A binder for this target has to settle on a surface of mixed character. Acidic side chains stand along a helix, small greasy residues sit between them, and a few larger hydrophobic and aromatic groups lie further out, beside loops that expose their backbone. Grease alone would leave the acids unanswered, and charge alone would waste the hydrophobic patches. The target is penicillinase repressor from Bacillota, a DNA-binding protein that holds back the expression of penicillin-resistance genes. The binder is an antibody Fv, a heavy and a light variable domain.

Everything below, shapes and rankings alike, was computed from modelled complexes and how well their interfaces scored; nothing was measured in a lab.

Target sequence: MIQQVSDFELELMKTIWGNGGTALYAEIAEALEKKGTPATKNTIISLLSRLIEKGFLKTNKIGRRNRYTALVSEADYRAAQTETFLDKIYEGSAKDLISTLIQKEMISPDDYENLKKHWEGSCLKDD

Starting binder, heavy then light chain: VH: QVQLKQSGAELVRPGASVKLSCKASGYKFLLKEINWLKKRPGQGLEWIARITPFTGDTYYNENFKDKATLTAEKSSSNVYMQLSSLTSEDSAVYFCARLFHRPRSYWQRALDVWGTGTTVTVSS VL: DIVMTQSQKFMSTSGGDRVSITCKTSQNVENNVAWFQQKPGQSPKLLIYSASKRHTGVSDRFTGSGSGTEFIFTISYAQSEDLADYFCHQLFGILQTFGAGTKLELK

Binder residues carry the prefix H: or L:, and target residues have none. Numbers run sequentially along each chain, not by an antibody scheme. On the target, Glu74, Asp76, Glu83 and Asp87 supply the helical acids, with Ala75, Ala79 and Ala80 among them. Ile2 and Leu71 offer grease from loops, and Leu115, His118 and Trp119 form a separate helical patch. The starting design had no reliable predicted placement on the target, so its contacts could not be read. In each trial, mutations were made to the best design so far, called the parent.

Trial 1 made the mutation L:E30Y, in the first light-chain loop, CDR-L1. It swapped an acid for a large aromatic residue, and no contact could be assigned to the old L:Glu30. The mutant was inferior by the score, so the parent stayed as it was. The mutant had no trustworthy placement either, so the contacts cannot explain the drop.

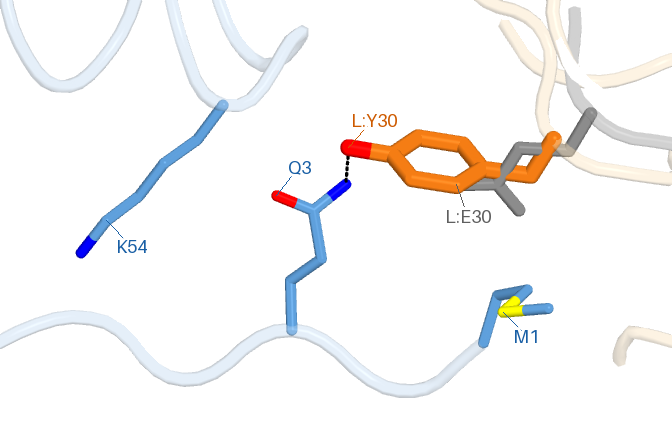
Close-up of L:E30Y, with the old side chain in gray, the new one in orange and the target's Met1, Gln3 and Lys54 in blue. Throughout, dashed lines are the polar contacts of just the one model drawn; some don't hold up in repeat predictions, and the text doesn't count them.

Trial 2 paired H:L31I in CDR-H1 with L:G93F in CDR-L3. One exchanged two similar greasy side chains; the other put an aromatic ring where glycine had no side chain at all. Neither old residue had a readable contact. The double mutant was superior by the score and became the parent. A usable model now appeared, with H:Ile31 against the target's Trp119 and L:Phe93 against its Leu71. Hydrophobic side chains meeting hydrophobic partners is a plausible reason, though the pair cannot be separated.

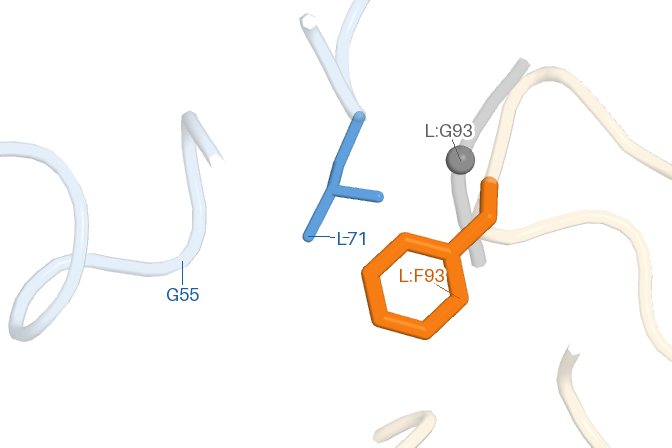
Close-up of L:G93F, with the target's Gly55 and Leu71.

Trial 3 turned to CDR-H2 with H:Y59F, which removes only a hydroxyl group. In the parent, H:Tyr59 rested against the target's Ser73 and Ala75, where a strand end gives way to a helix. The modelled interface deteriorated, and the mutation was dropped. No reliable placement remained to show new contacts. The lost hydroxyl may matter beside polar Ser73, but that is only an inference.

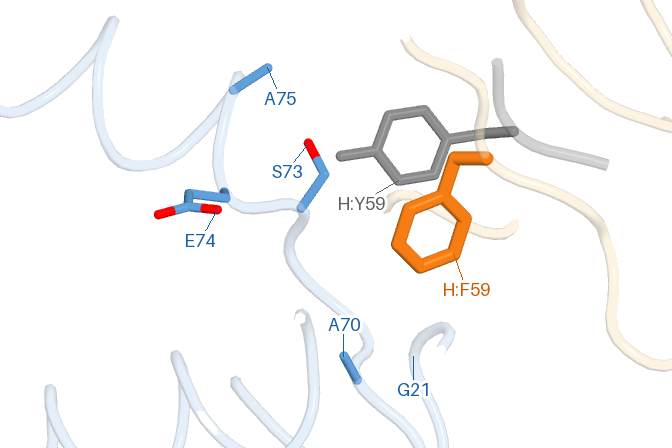
Close-up of H:Y59F, with the target's Gly21, Ala70, Ser73, Glu74 and Ala75.

Trial 4 combined H:K28T in CDR-H1 with H:Y59D in CDR-H2. H:Lys28 had lain along the target's Trp119, and H:Tyr59 against Ser73 and Ala75. The score came out roughly level, and the parent was kept. Yet the model looked thinner: H:Thr28 only grazed Ser122 and Cys123, and H:Asp59 only grazed Ser73. Elsewhere, H:Phe54 lost its packing on His118 and H:Arg104 its salt bridge with Asp87. The contacts do not explain why such losses left the ranking unmoved.

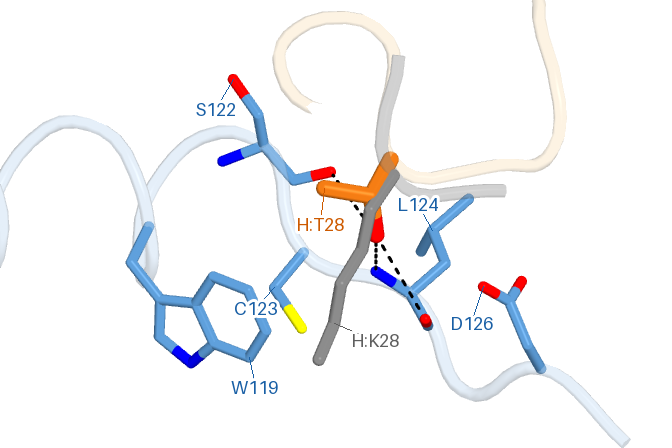
Close-up of H:K28T, with the target's Trp119, Ser122, Cys123, Leu124 and Asp126.

Trial 5 brought together H:Y106F in CDR-H3 and L:E30Y, the light-chain mutation from trial 1, now on a different parent. H:Tyr106 had hydrogen-bonded to the target's Asp76, packed on Asp76 and Ala79, and used its own backbone to bond Glu83. L:Glu30 had touched Met1 and hydrogen-bonded to that residue's backbone. The pair was superior by the score, and both mutations were carried forward. H:Phe106 kept the packing and the backbone bond while losing the hydrogen bond to Asp76; L:Tyr30 made only faint contact with Met1, Gln3 and Lys54. The surviving contacts may be why the hydroxyl of H:Tyr106 could be spared, but neither mutation can claim the gain.

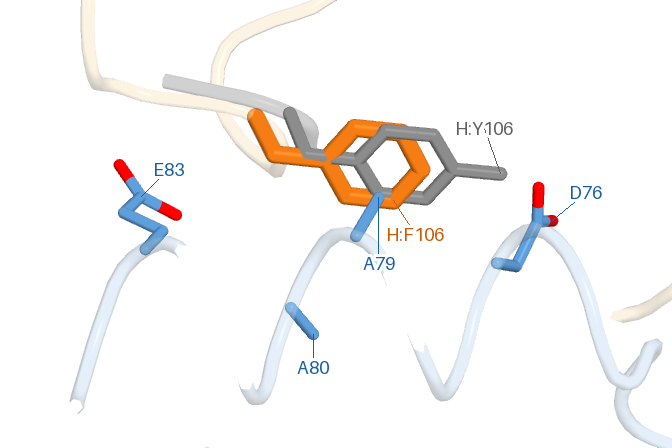
Close-up of H:Y106F, with the target's Asp76, Ala79, Ala80 and Glu83.

Trial 6 joined H:I31V in CDR-H1 to H:R104E in CDR-H3. H:Ile31 sat on the target's Trp119, while H:Arg104 packed on Gly92 and hydrogen-bonded to its backbone. The second mutation reverses a charge close to the target's acids. By the score there was next to no difference, and the parent stood. H:Val31 still covered Trp119, as a slightly smaller greasy side chain plausibly could. H:Glu104 merely skirted Glu83 and Asp87, two residues of its own charge, and the contacts do not show why this carried no visible penalty.

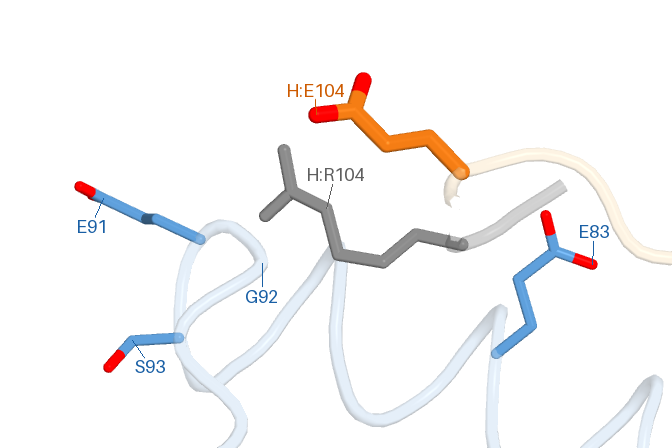
Close-up of H:R104E, with the target's Glu83, Glu91, Gly92 and Ser93.

Trial 7 made H:W107L in CDR-H3, replacing a broad aromatic side chain with a smaller, branched one. H:Trp107 had packed on the target's Ala80. The modelled interface improved, and H:Leu107 joined the parent. It packed on Ile2 instead. The rest of the interface shifted too: H:Arg50 lost a salt bridge with Asp76 and H:Tyr59 its packing on Ala75, but H:Glu33 no longer sat close to Asp76, a pairing of like charges. A compact aliphatic side chain probably suits Ile2 better than a bulky ring does.

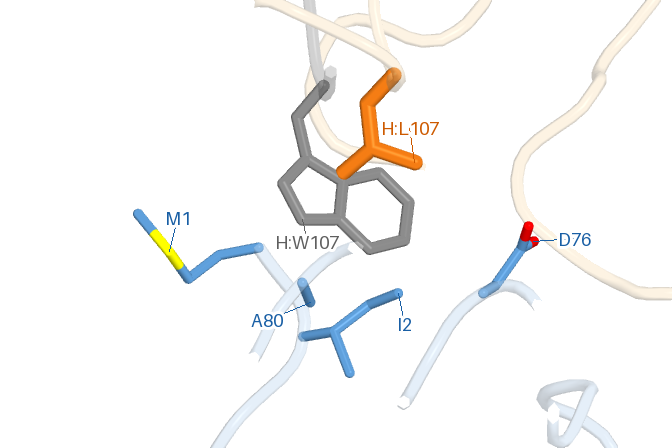
Close-up of H:W107L, with the target's Met1, Ile2, Asp76 and Ala80.

Trial 8 made L:F93H in CDR-L3. L:Phe93 had been lying against the target's Leu71, and histidine keeps a ring but makes it smaller and more polar. The mutant was far inferior by the score and was set aside. L:His93 did stay on Leu71, but H:Tyr59 lost its packing on Ser73 and the neighbouring L:Phe92 lost Ile2. The likely reason is polarity, since histidine is a weaker match than phenylalanine for a greasy leucine.

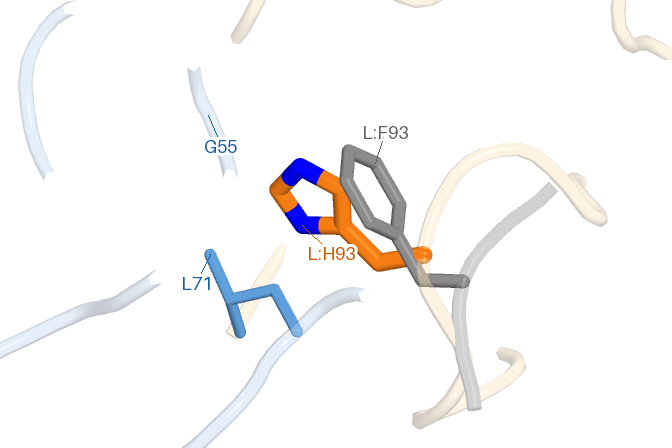
Close-up of L:F93H, with the target's Gly55 and Leu71.

Trial 9 set H:S105V in CDR-H3 beside L:F93I in CDR-L3. H:Ser105 had made a backbone hydrogen bond to the target's Glu83, and L:Phe93 had covered Leu71. The pair was inferior by the score, and the parent was retained. H:Val105 was left only skimming Glu83, while L:Ile93 kept hold of Leu71. There were gains: H:Tyr59 hydrogen-bonded to the backbone of Glu74, H:Glu62 formed a salt bridge with Arg67, and H:Phe106 reached Ile2. Against them, H:Leu107 and L:Phe92 both left Ile2. Losing the aromatic ring at L:93 may have contributed, but two mutations made at once cannot be told apart.

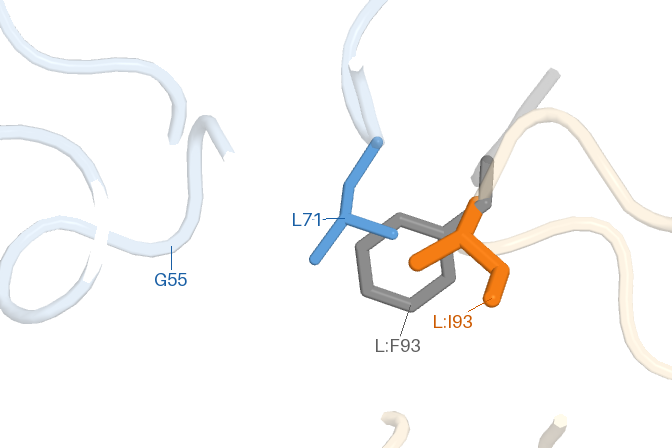
Close-up of L:F93I, with the target's Gly55 and Leu71.

Trial 10 made L:L91N, also in CDR-L3, putting a polar amide in place of a greasy side chain. L:Leu91 had no lasting contact with the target. The mutant was superior by the score, and L:Asn91 was carried forward. It made no lasting contact either, so any benefit must be indirect. Elsewhere, H:Tyr59 gained a hydrogen bond to the backbone of Ala75 and H:Phe106 gained packing on Ile2, while H:Ser105 lost its backbone bond to Glu83. How a residue away from the target brought this about is not clear from the contacts.

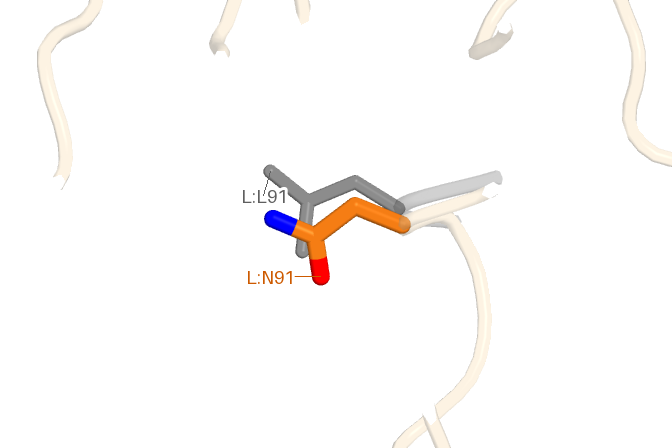
Close-up of L:L91N, where no target residue is near enough to be drawn.

Trial 11 made L:F93S, reducing the ring over the target's Leu71 to a small polar side chain. The modelled interface deteriorated badly, and the parent was unchanged. L:Ser93 remained beside Leu71, and H:Ser105 regained its backbone bond to Glu83. But H:Tyr59 lost its hydrogen bond to the backbone of Ala75, and L:Phe92 lost Ile2. Serine probably has too little greasy surface to do the work of phenylalanine here.

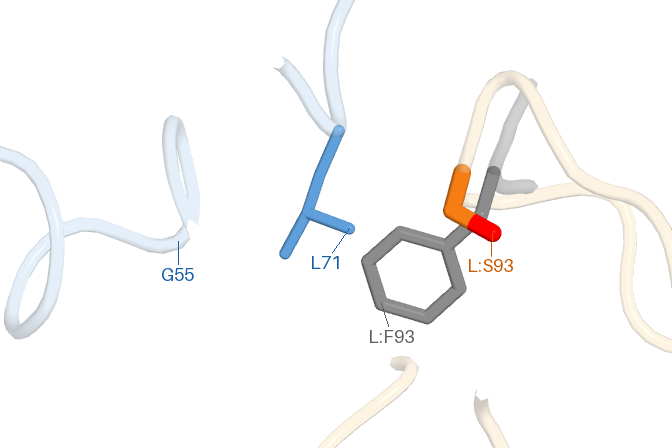
Close-up of L:F93S, with the target's Gly55 and Leu71.

Trial 12 made H:F106N in CDR-H3. H:Phe106 had packed across the target's Ile2, Asp76, Ala79, Ala80 and Glu83, so this mutation traded a wide greasy face for a small polar group. The score hardly moved, and phenylalanine was kept. H:Asn106 hydrogen-bonded to Asp76, packed on Ala79 and made a backbone hydrogen bond to Glu83. Polar contacts with the acids may have made up for the lost hydrophobic cover.

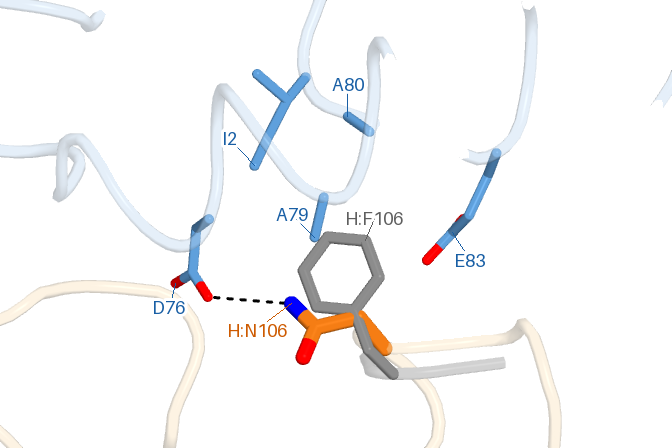
Close-up of H:F106N, with the target's Ile2, Asp76, Ala79, Ala80 and Glu83.

Trial 13 made H:L30S in CDR-H1. H:Leu30 had packed on the target's His118 and Ser122. The result was a near tie, and the parent kept its leucine. H:Ser30 gave up that packing for a hydrogen bond to Ser122. One polar contact in place of modest greasy packing seems a fair exchange.

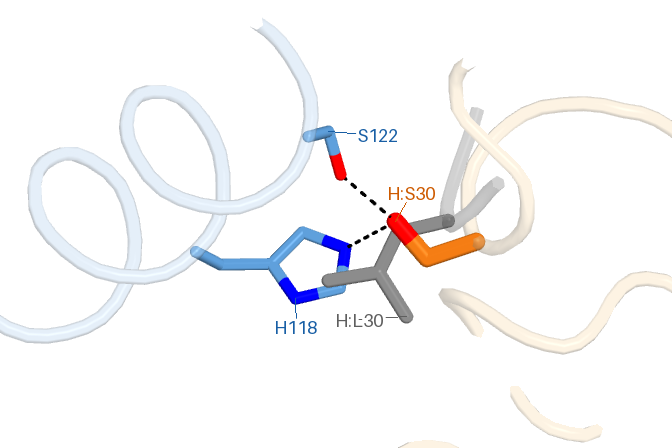
Close-up of H:L30S, with the target's His118 and Ser122.

Trial 14 combined H:G26T in CDR-H1 with H:F106R in CDR-H3. H:Gly26 had only grazed the target's Lys125 and Asp126, while H:Phe106 spanned the patch from Ile2 to Glu83. The double mutant was far inferior by the score, and neither change was kept. H:Arg106 did form a salt bridge with Asp76 and packed on Ala75 and Ala79, and H:Lys28 moved onto Asp126. H:Thr26 held nothing steadily, H:Lys28 and H:Ile31 both came off Trp119, and L:Phe92 came off Ile2. The new charge pairing perhaps could not repay so much lost hydrophobic contact, though the blame cannot be divided between the two mutations.

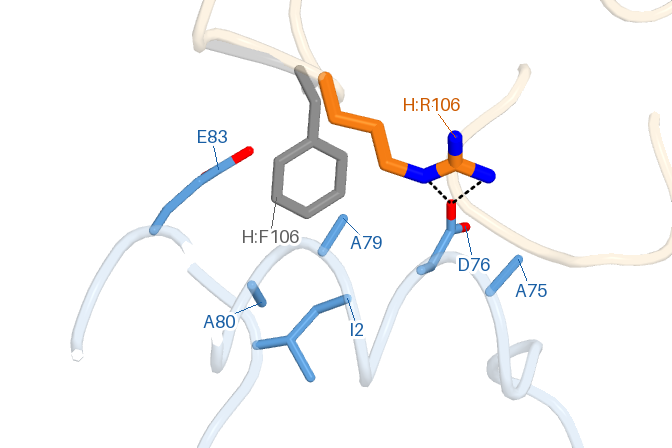
Close-up of H:F106R, with the target's Ile2, Ala75, Asp76, Ala79, Ala80 and Glu83.

Trial 15 made H:L107F, returning a ring to the CDR-H3 position where leucine had replaced tryptophan. H:Leu107 had packed on the target's Met1 and Ile2. The mutant was inferior by the score, and leucine stayed. H:Phe107 touched Met1, Ile2 and also Asp76, and H:Arg50 gained a salt bridge with Asp76. However, the adjacent H:Phe106 lost its packing on Ile2, Ala80 and Glu83. The larger ring may have crowded its neighbour.

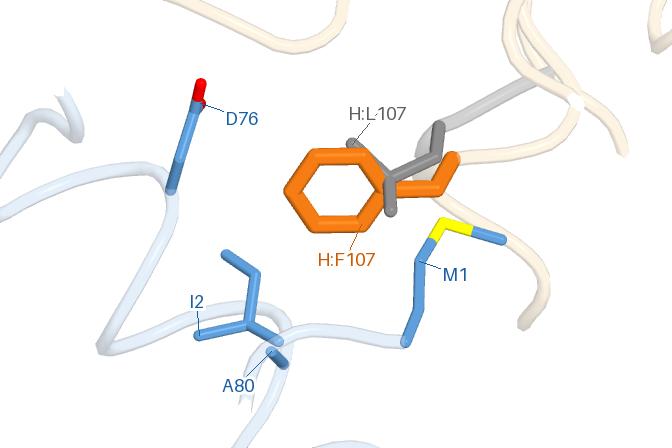
Close-up of H:L107F, with the target's Met1, Ile2, Asp76 and Ala80.

Trial 16 put H:F54W in CDR-H2 together with L:F93A in CDR-L3. H:Phe54 had packed on the target's Leu115 and His118, and L:Phe93 on Leu71. The modelled interface deteriorated, and the parent stood. H:Trp54 kept both its contacts and added Trp119, but L:Ala93 hardly reached Leu71, and L:Phe92 lost Ile2. Alanine's small size offers a likely reason, although H:F54W was not tried alone.

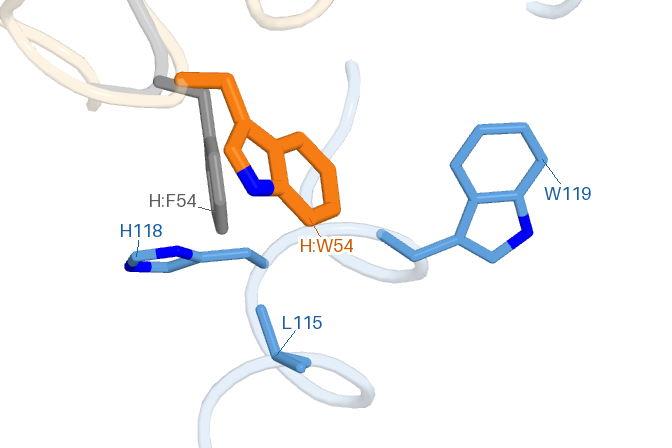
Close-up of H:F54W, with the target's Leu115, His118 and Trp119.

The best design overall was therefore the parent set in trial 10. It carries H:L31I, H:Y106F, H:W107L, L:E30Y, L:L91N and L:G93F, and it ranked far above the start, with a predicted interface of moderate confidence.

Best design, heavy then light chain: VH: QVQLKQSGAELVRPGASVKLSCKASGYKFLIKEINWLKKRPGQGLEWIARITPFTGDTYYNENFKDKATLTAEKSSSNVYMQLSSLTSEDSAVYFCARLFHRPRSFLQRALDVWGTGTTVTVSS VL: DIVMTQSQKFMSTSGGDRVSITCKTSQNVYNNVAWFQQKPGQSPKLLIYSASKRHTGVSDRFTGSGSGTEFIFTISYAQSEDLADYFCHQNFFILQTFGAGTKLELK

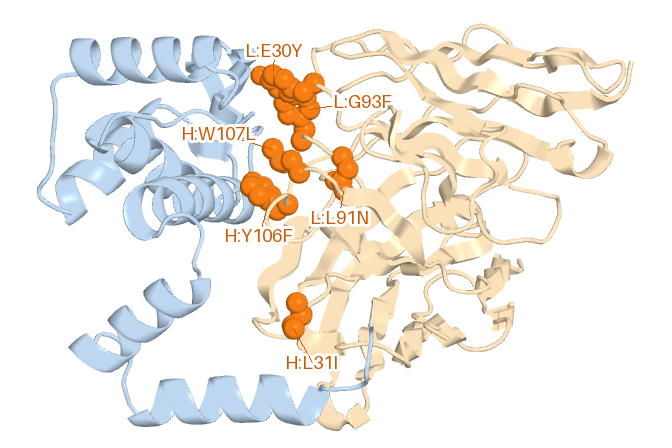
The whole final complex, with the target in pale blue, the binder in pale orange and the side chains that differ from the start as orange spheres.

What the predictions favor is a binder that covers the target's greasy spots and answers its acids around them. The clearest lesson is at L:93, which faces Leu71. Phenylalanine outranked every replacement tried there, and histidine and serine, each tested alone, fell far behind; isoleucine and alanine also lost, but in company. Small or polar side chains are best avoided at that position. Beside it, L:Ile94 packs along the target's residues 70 to 73 and pairs backbone to backbone with Leu71.

At H:107, near Met1 and Ile2, the predictions favor leucine over either tryptophan or phenylalanine, so compact grease looks better than a ring. H:106 is more tolerant: phenylalanine and asparagine ranked about level, while arginine did badly alongside a second mutation. At H:59, tyrosine looks worth keeping, as phenylalanine alone was worse, though aspartate in a pair came out level.

Around Trp119 and His118, the model uses H:Lys28, H:Leu30, H:Ile31 and H:Phe54. Serine did as well as leucine at H:30, and valine in a pair held level at H:31. For the acids, H:Arg104 pairs with Asp87 and H:Arg109 with Asp76. Positive charge makes chemical sense there, but the ranking did not prove it essential, since glutamate at H:104, also in a pair, cost nothing visible.

Two cautions remain. L:E30Y lost on the starting design and was later part of a winning pair, so a mutation's value can depend on its surroundings. And L:L91N helped without touching the target, a reminder that the residues behind an interface deserve attention too.